Student: A tryptophan lies beside a strand edge in this target, a gamma-butyrobetaine hydroxylase-like N-terminal domain-containing protein from Chloroflexota. How does a 63-residue minibinder fit there?

Target: MSMTNKVRPTHVTADRERRVVIIQWSDGRECSYSFAGLRAVCPCVLCQGGHALMGRPADRLLLAKSQNDALNLDAATPVGSYAVQFAWNDGHDSGIYTWDYLYEAGL

Starting binder: SLDEIEAEFIAALDENPNRIIFSLFDGYILYAEAERRDGGYYYYFYYYKDGNIVESKEIRRAQ

Backbone model:
Amino acid sequence: MSMTNKVRPTHVTADRERRVVIIQWSDGRECSYSFAGLRAVCPCVLCQGGHALMGRPADRLLLAKSQNDALNLDAATPVGSYAVQFAWNDGHDSGIYTWDYLYEAGL
Amino acid sequence: SLDEIEAEFIAALDENPNRIIFSLFDGYILYAEAERRDGGYYYYFYYYKDGNIVESKEIRRAQ
């Protein structure tokens, strides 16, 4: 019942040439997220600085302004129906980005 | 339909094989990516249901 009211992704493209992830949402919104921005706001416990800091919304300024010309994406793996896991070419792959996290970050 | 989404993914990878693409549709996730191999590309499709791959296939594309 509650799951039918959530905004969900309908289409996700990770474009390794442009280095962006583009998500089309069920409410008709389209959001573009740079690889550098996504890496900078990685929600994993290590990147957030500990368990006590987990669950906070993405820092939208950090997402928008981060640049990393060497960063690319090795894999984007669906996690259930609720998230995506990104593996970066710097070896970091512990971030599981929920659709809620990504949707709020793209507002 | 899944057939229409699959055709769209093939066209998108033909245009730019450096994409990883997936869509969430009717309880499925259809996932596709390309690998350059043997002078061409192989497109790999994975069909997820309830977090599990329930079908996969590959299509060889010549350059």

Tutor: The structures, and whether each mutation raises or lowers binding, are computed predictions that no measurement has checked. The binder's first strand pairs with the target backbone at T10, V12 and A14. Binder F22 reaches that tryptophan, W99, while binder I29, Y31 and Y48 gather around target P78. This design is our reference until a better one replaces it.

Student: What does N18->Q/A34->Y do to the binder?

Tutor: It brings a large predicted loss. Q18 keeps the backbone bond to target R16 and touches neighbouring E17, but Y34 finds no lasting partner, and binder I20 leaves target A76. Either mutation could be responsible.

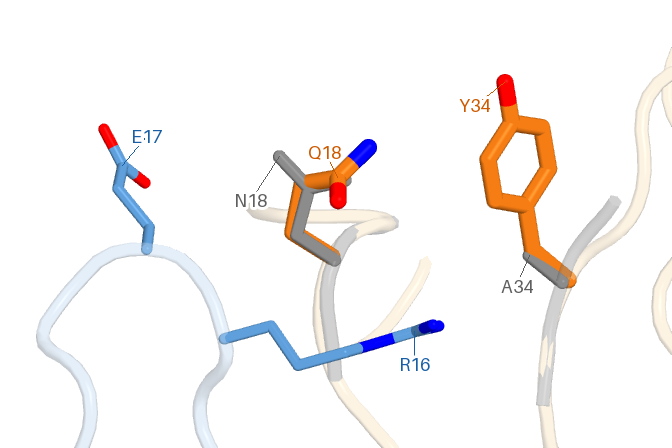
N18->Q/A34->Y near target R16 and E17, with old side chains gray, new ones orange and target residues blue. In every panel, a dashed line is a polar contact in that particular model; the discussion ignores those that don't recur across predictions.

Student: And I20->T/I21->T?

Tutor: The predicted loss is large. I20 originally rests against target R16, A75 and A76, and I21 against target H11. With two threonines the binder cannot be placed reliably, perhaps because too much hydrophobic surface is gone.

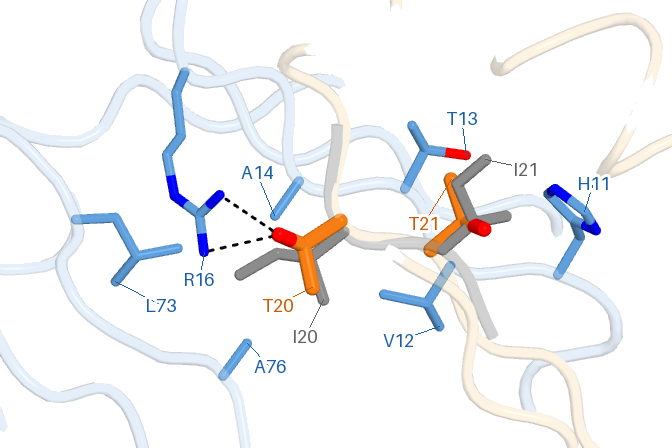
I20->T/I21->T with target H11, R16 and A76.

Student: What about I21->L?

Tutor: Predicted binding is essentially unchanged, so the reference stays. The side chain shifts from target H11 to T13, and that histidine hydrogen-bonds to binder E8 instead of S23, apparently an even trade.

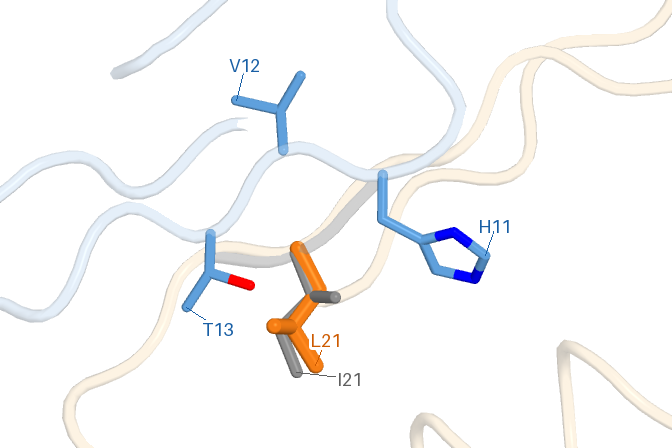
I21->L beside target H11, V12 and T13.

Student: How does I20->V fare?

Tutor: It gives a predicted loss. Valine keeps the backbone bond to target A14 but, one carbon smaller, seems unable to reach target R16, A75 and A76. A new salt bridge from binder E33 to target R16 does not compensate.

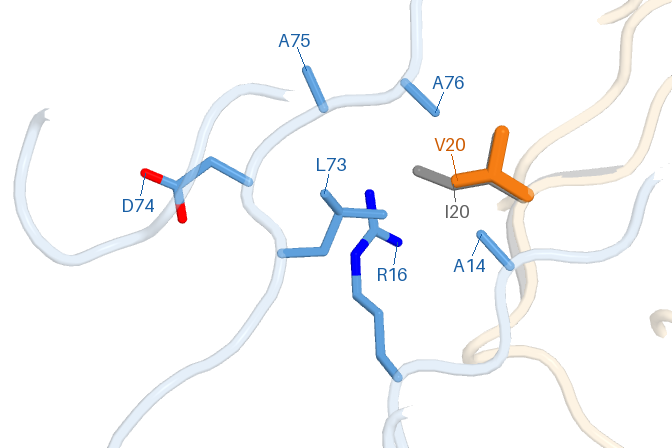
I20->V with target A14, R16, A75 and A76.

Student: And A34->F?

Tutor: A loss is predicted. Alanine only grazes target R16, and phenylalanine makes no stable contact, so the interface leaves this unexplained.

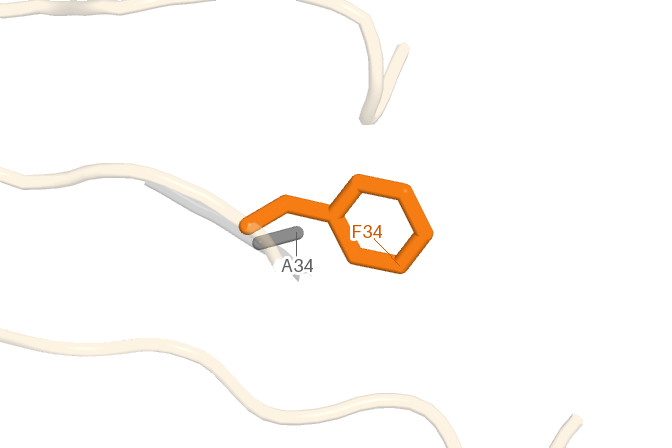
A34->F, with no target residue near enough to draw.

Student: What happens with F22->V/Y31->V?

Tutor: That design shows a predicted loss. V31 still touches target P78, but V22 keeps only its backbone bond, giving up the ring's packing against target V12, V84 and W99. That is a plausible cause, though the mutations are not separated.

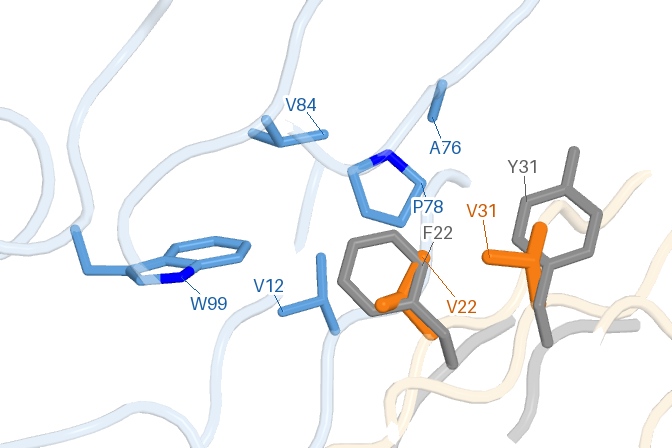
F22->V/Y31->V with target V12, P78, V84 and W99.

Student: R19->H/I21->H?

Tutor: The pair yields a predicted loss. H19 hydrogen-bonds to target D15, and H21 to target H11 and T13. However, the arginine's salt bridge to D15 disappears, as does binder N18's backbone bond to target R16. New polar bonds may repay little, since those groups must first shed water.

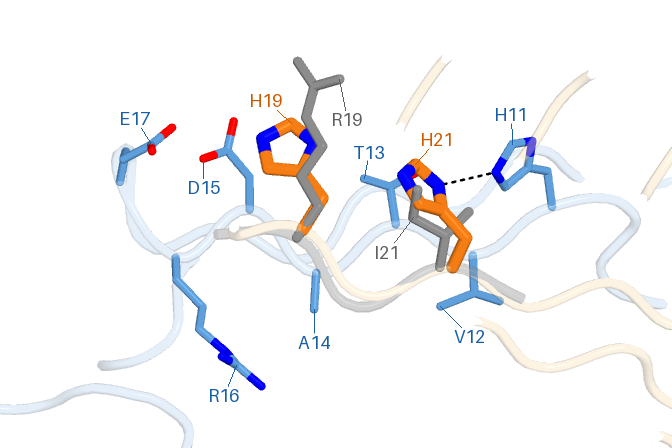
R19->H/I21->H along target H11, T13 and D15.

Student: What of F22->I/Y48->F?

Tutor: It is a predicted loss. F48 stays against target P78, while I22, like valine, lacks the packing against target V12, V84 and W99. Side chains that branch near the backbone may have too little reach here.

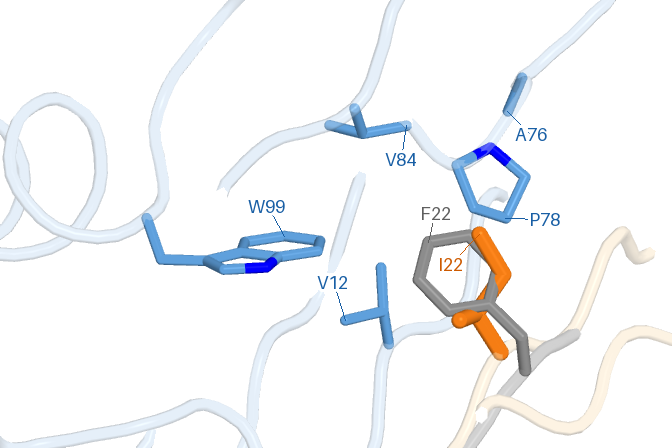
F22->I with target V12, V84 and W99.

Student: And I20->D?

Tutor: A large loss is predicted, with no dependable binding arrangement. Aspartate would put a charge where isoleucine covers target A75 and A76, which is probably costly even with target R16 nearby.

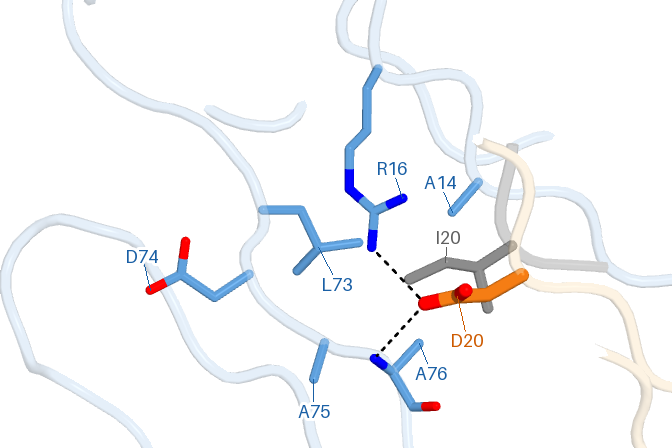
I20->D with target R16, A75 and A76.

Student: How about I20->M?

Tutor: It comes out as a predicted loss. Methionine keeps isoleucine's partners and adds packing against target A14 and L73, but binder Y31 leaves target P78. The longer chain may disturb the fit elsewhere, so more contacts need not help.

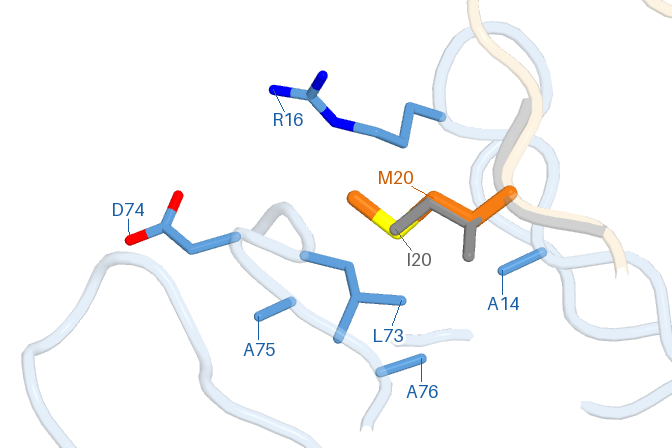
I20->M with target A14, R16, L73 and A76.

Student: And I21->V?

Tutor: The prediction is a loss. Like leucine, valine moves from target H11 to T13, and binder S23 loses its hydrogen bond to that histidine. Here no replacement bond appears, which may explain the difference.

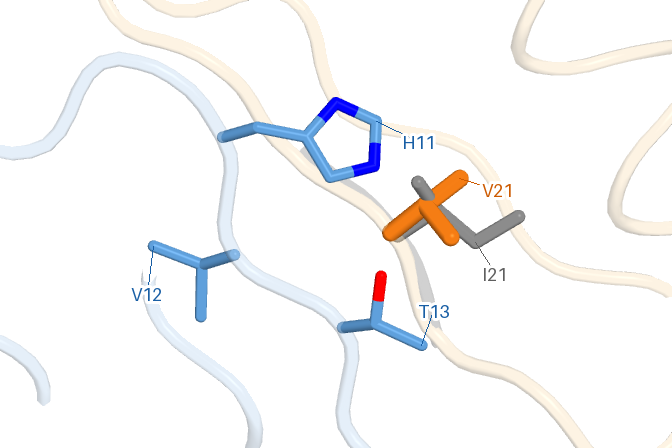
I21->V beside target H11, V12 and T13.

Student: What does N18->M/Y31->L do?

Tutor: It delivers a predicted gain and becomes the reference. M18 retains the backbone pairing with target R16, adds another hydrogen bond to it through its own backbone, and lies against target R16 and E17. Charged side chains have carbon stems that methionine can cover. L31 preserves the contact with target P78, and either mutation may contribute.

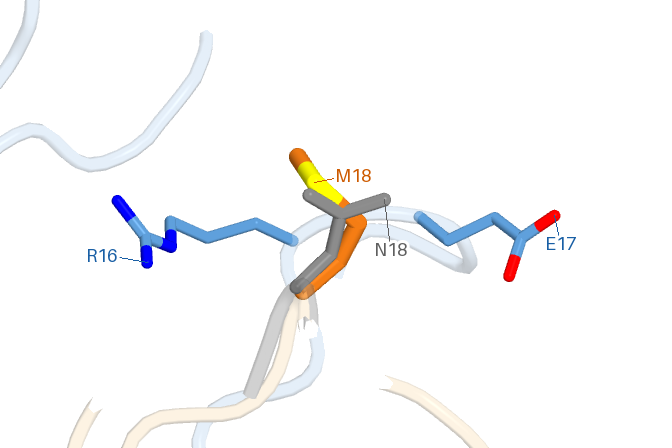
N18->M beside target R16 and E17.

Student: On that background, L24->F?

Tutor: A gain is predicted, and F24 joins the reference. Leucine's side chain touches target P9, whereas the ring also reaches target T10 and W99, with the backbone bond to T10 intact. A broad aromatic face probably suits the proline and tryptophan rings.

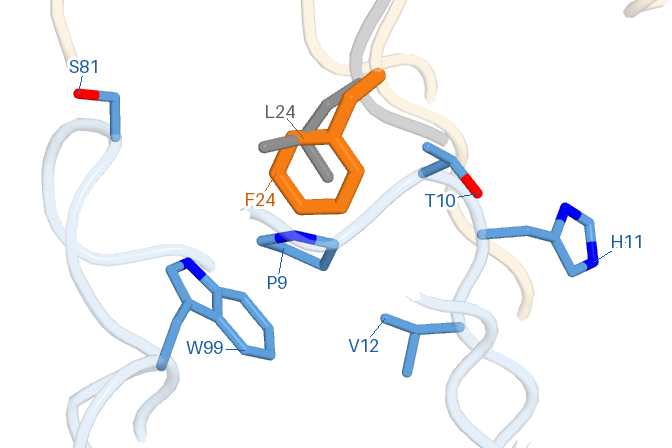
L24->F with target P9, T10 and W99.

Student: And S23->L?

Tutor: That means a predicted loss. Serine's hydrogen bond to target H11 gives way to nonpolar contact, binder F9 leaves that histidine, and binder F22 shifts from target W99 toward A76 and P78. Leucine may crowd a spot suited to a small polar group.

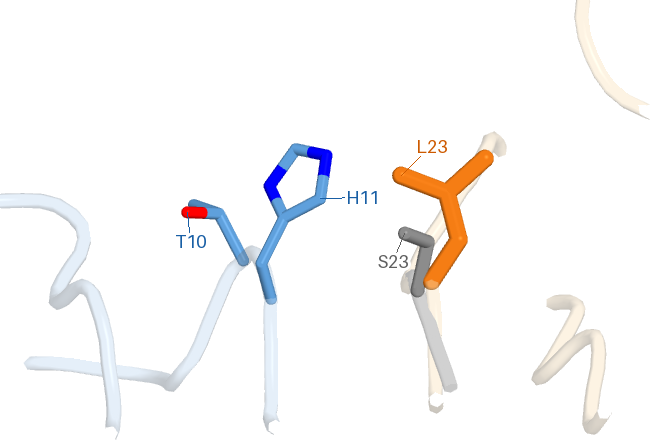
S23->L beside target T10 and H11.

Student: What about I20->Y/L31->I?

Tutor: Together they give a predicted loss. Y20 keeps the old contacts and hydrogen-bonds to target D74's backbone, and I31 still meets target P78. Yet binder F9 loses target H11, binder F22 loses target W99, and binder M18 loses its extra bond. Accommodating the ring may unsettle these neighbours.

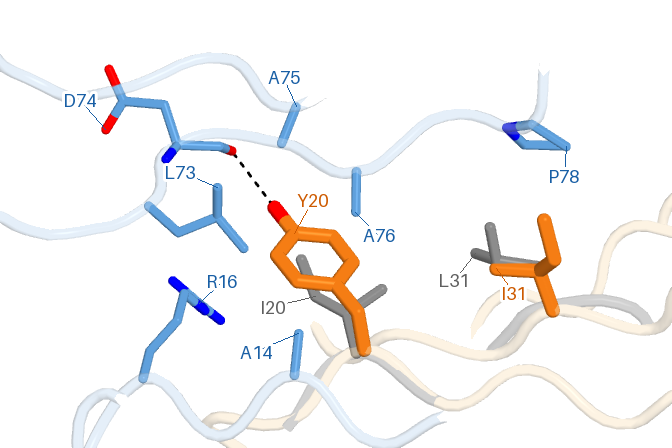
I20->Y/L31->I with target R16, D74 and P78.

Student: F22->Y/I29->P?

Tutor: Here the predicted loss is large. Y22 gives up target W99 and hydrogen-bonds to the target backbone at A76 and T77, while P29 still touches target P78. Binder S23 loses its bond to target H11, and binder F24 its pairing with target T10. Proline, lacking an amide hydrogen, may distort its strand, but its effect is not isolated.

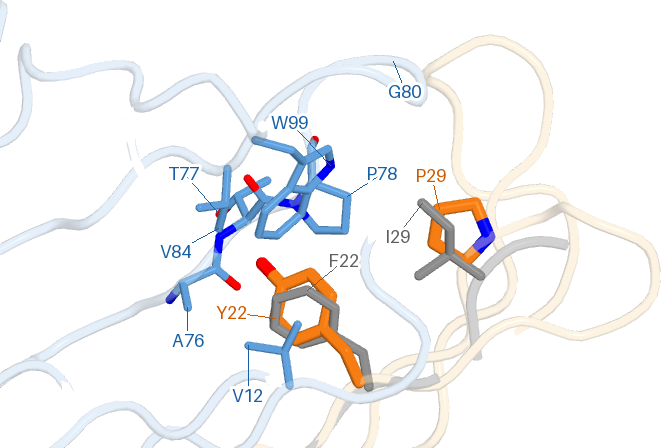
F22->Y/I29->P with target A76, T77, P78 and W99.

Student: And I20->K?

Tutor: It causes a large predicted loss. The backbone bond survives, but of isoleucine's packing partners only target A75 remains. Lysine also brings a positive charge close to target R16, which probably repels it.

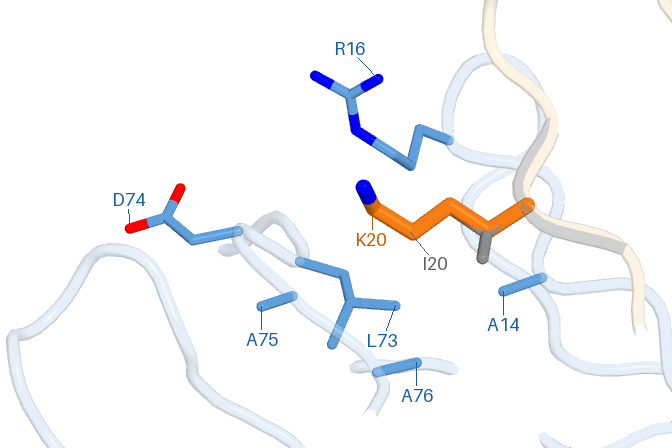
I20->K with target A14, R16 and A75.

Student: How does I21->L/F22->M fare?

Tutor: It earns a predicted gain, and both mutations enter the reference. L21 moves from target H11 to T13. M22 keeps target V12, exchanges V84 and W99 for A76 and P78, and bonds to H11 through its backbone. Binder F24 adds target V12. With F24 covering the tryptophan, flexible methionine may be free to settle elsewhere. I21->L alone is neutral, but on a different background, so credit remains uncertain.

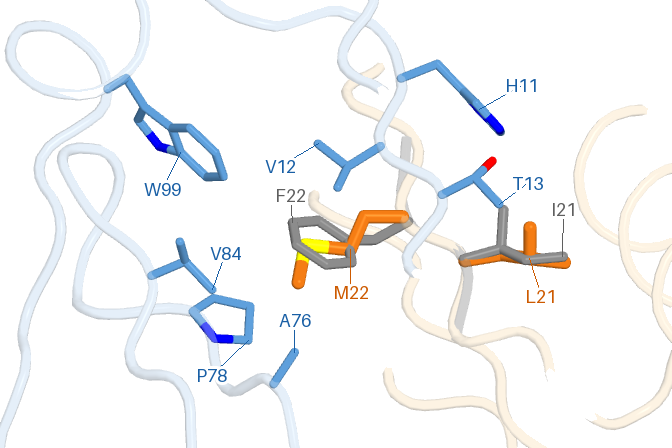
I21->L/F22->M with target H11, T13, A76 and P78.

Student: And F9->Y/I20->L?

Tutor: The result is a predicted loss. Y9 hydrogen-bonds to target H11 instead of packing there, and L20 rests on target A76 but no longer R16 or A75. Binder M18 loses its extra bond and binder M22 leaves target A76, although binder E33 gains a salt bridge to target R16. Leucine's shape may fit less well, but Y9 could also matter.

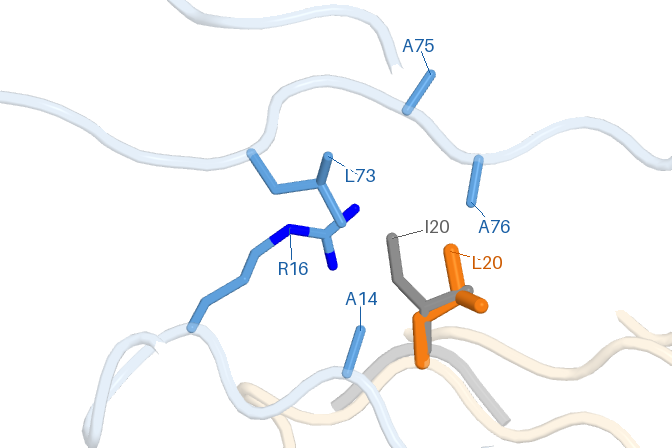
I20->L with target R16, A75 and A76.

Student: Which design is best overall?

Tutor: The one carrying N18->M/I21->L/F22->M/L24->F/Y31->L, with a large predicted gain over the start and a confidently modelled interface: SLDEIEAEFIAALDENPMRILMSFFDGYILLAEAERRDGGYYYYFYYYKDGNIVESKEIRRAQ

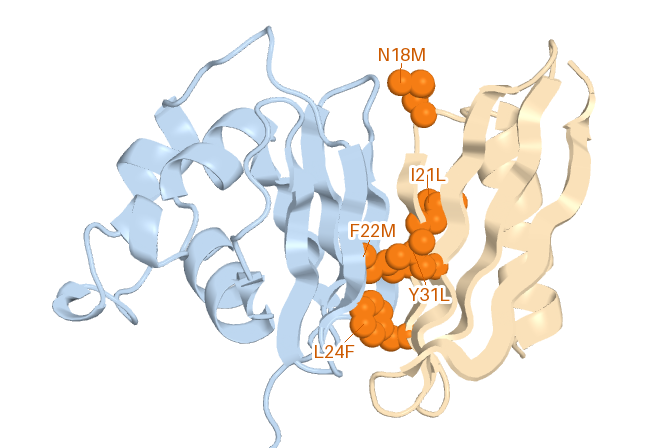
The final complex, target pale blue and binder pale orange, with side chains that differ from the start as orange spheres.

Student: So what does this target want from a binder?

Tutor: The predictions favor backbone pairing from binder positions 18, 20, 22 and 24 to target R16, A14, V12 and T10, reinforced by well-fitted hydrophobic side chains. That means methionine at 18 along target R16 and E17, isoleucine at 20 against target A75 and A76, a far-reaching nonpolar residue at 22, and an aromatic ring at 24 beside target P9 and W99. Leucine at 21 and serine at 23 complete the strand, while binder I29, L31 and Y48 surround target P78.

They disfavor replacing binder I20, especially with a charge, and adding bulk at 23 or 34. Valine or isoleucine at 22 and proline at 29 also look worth avoiding, though that evidence comes only from paired mutations.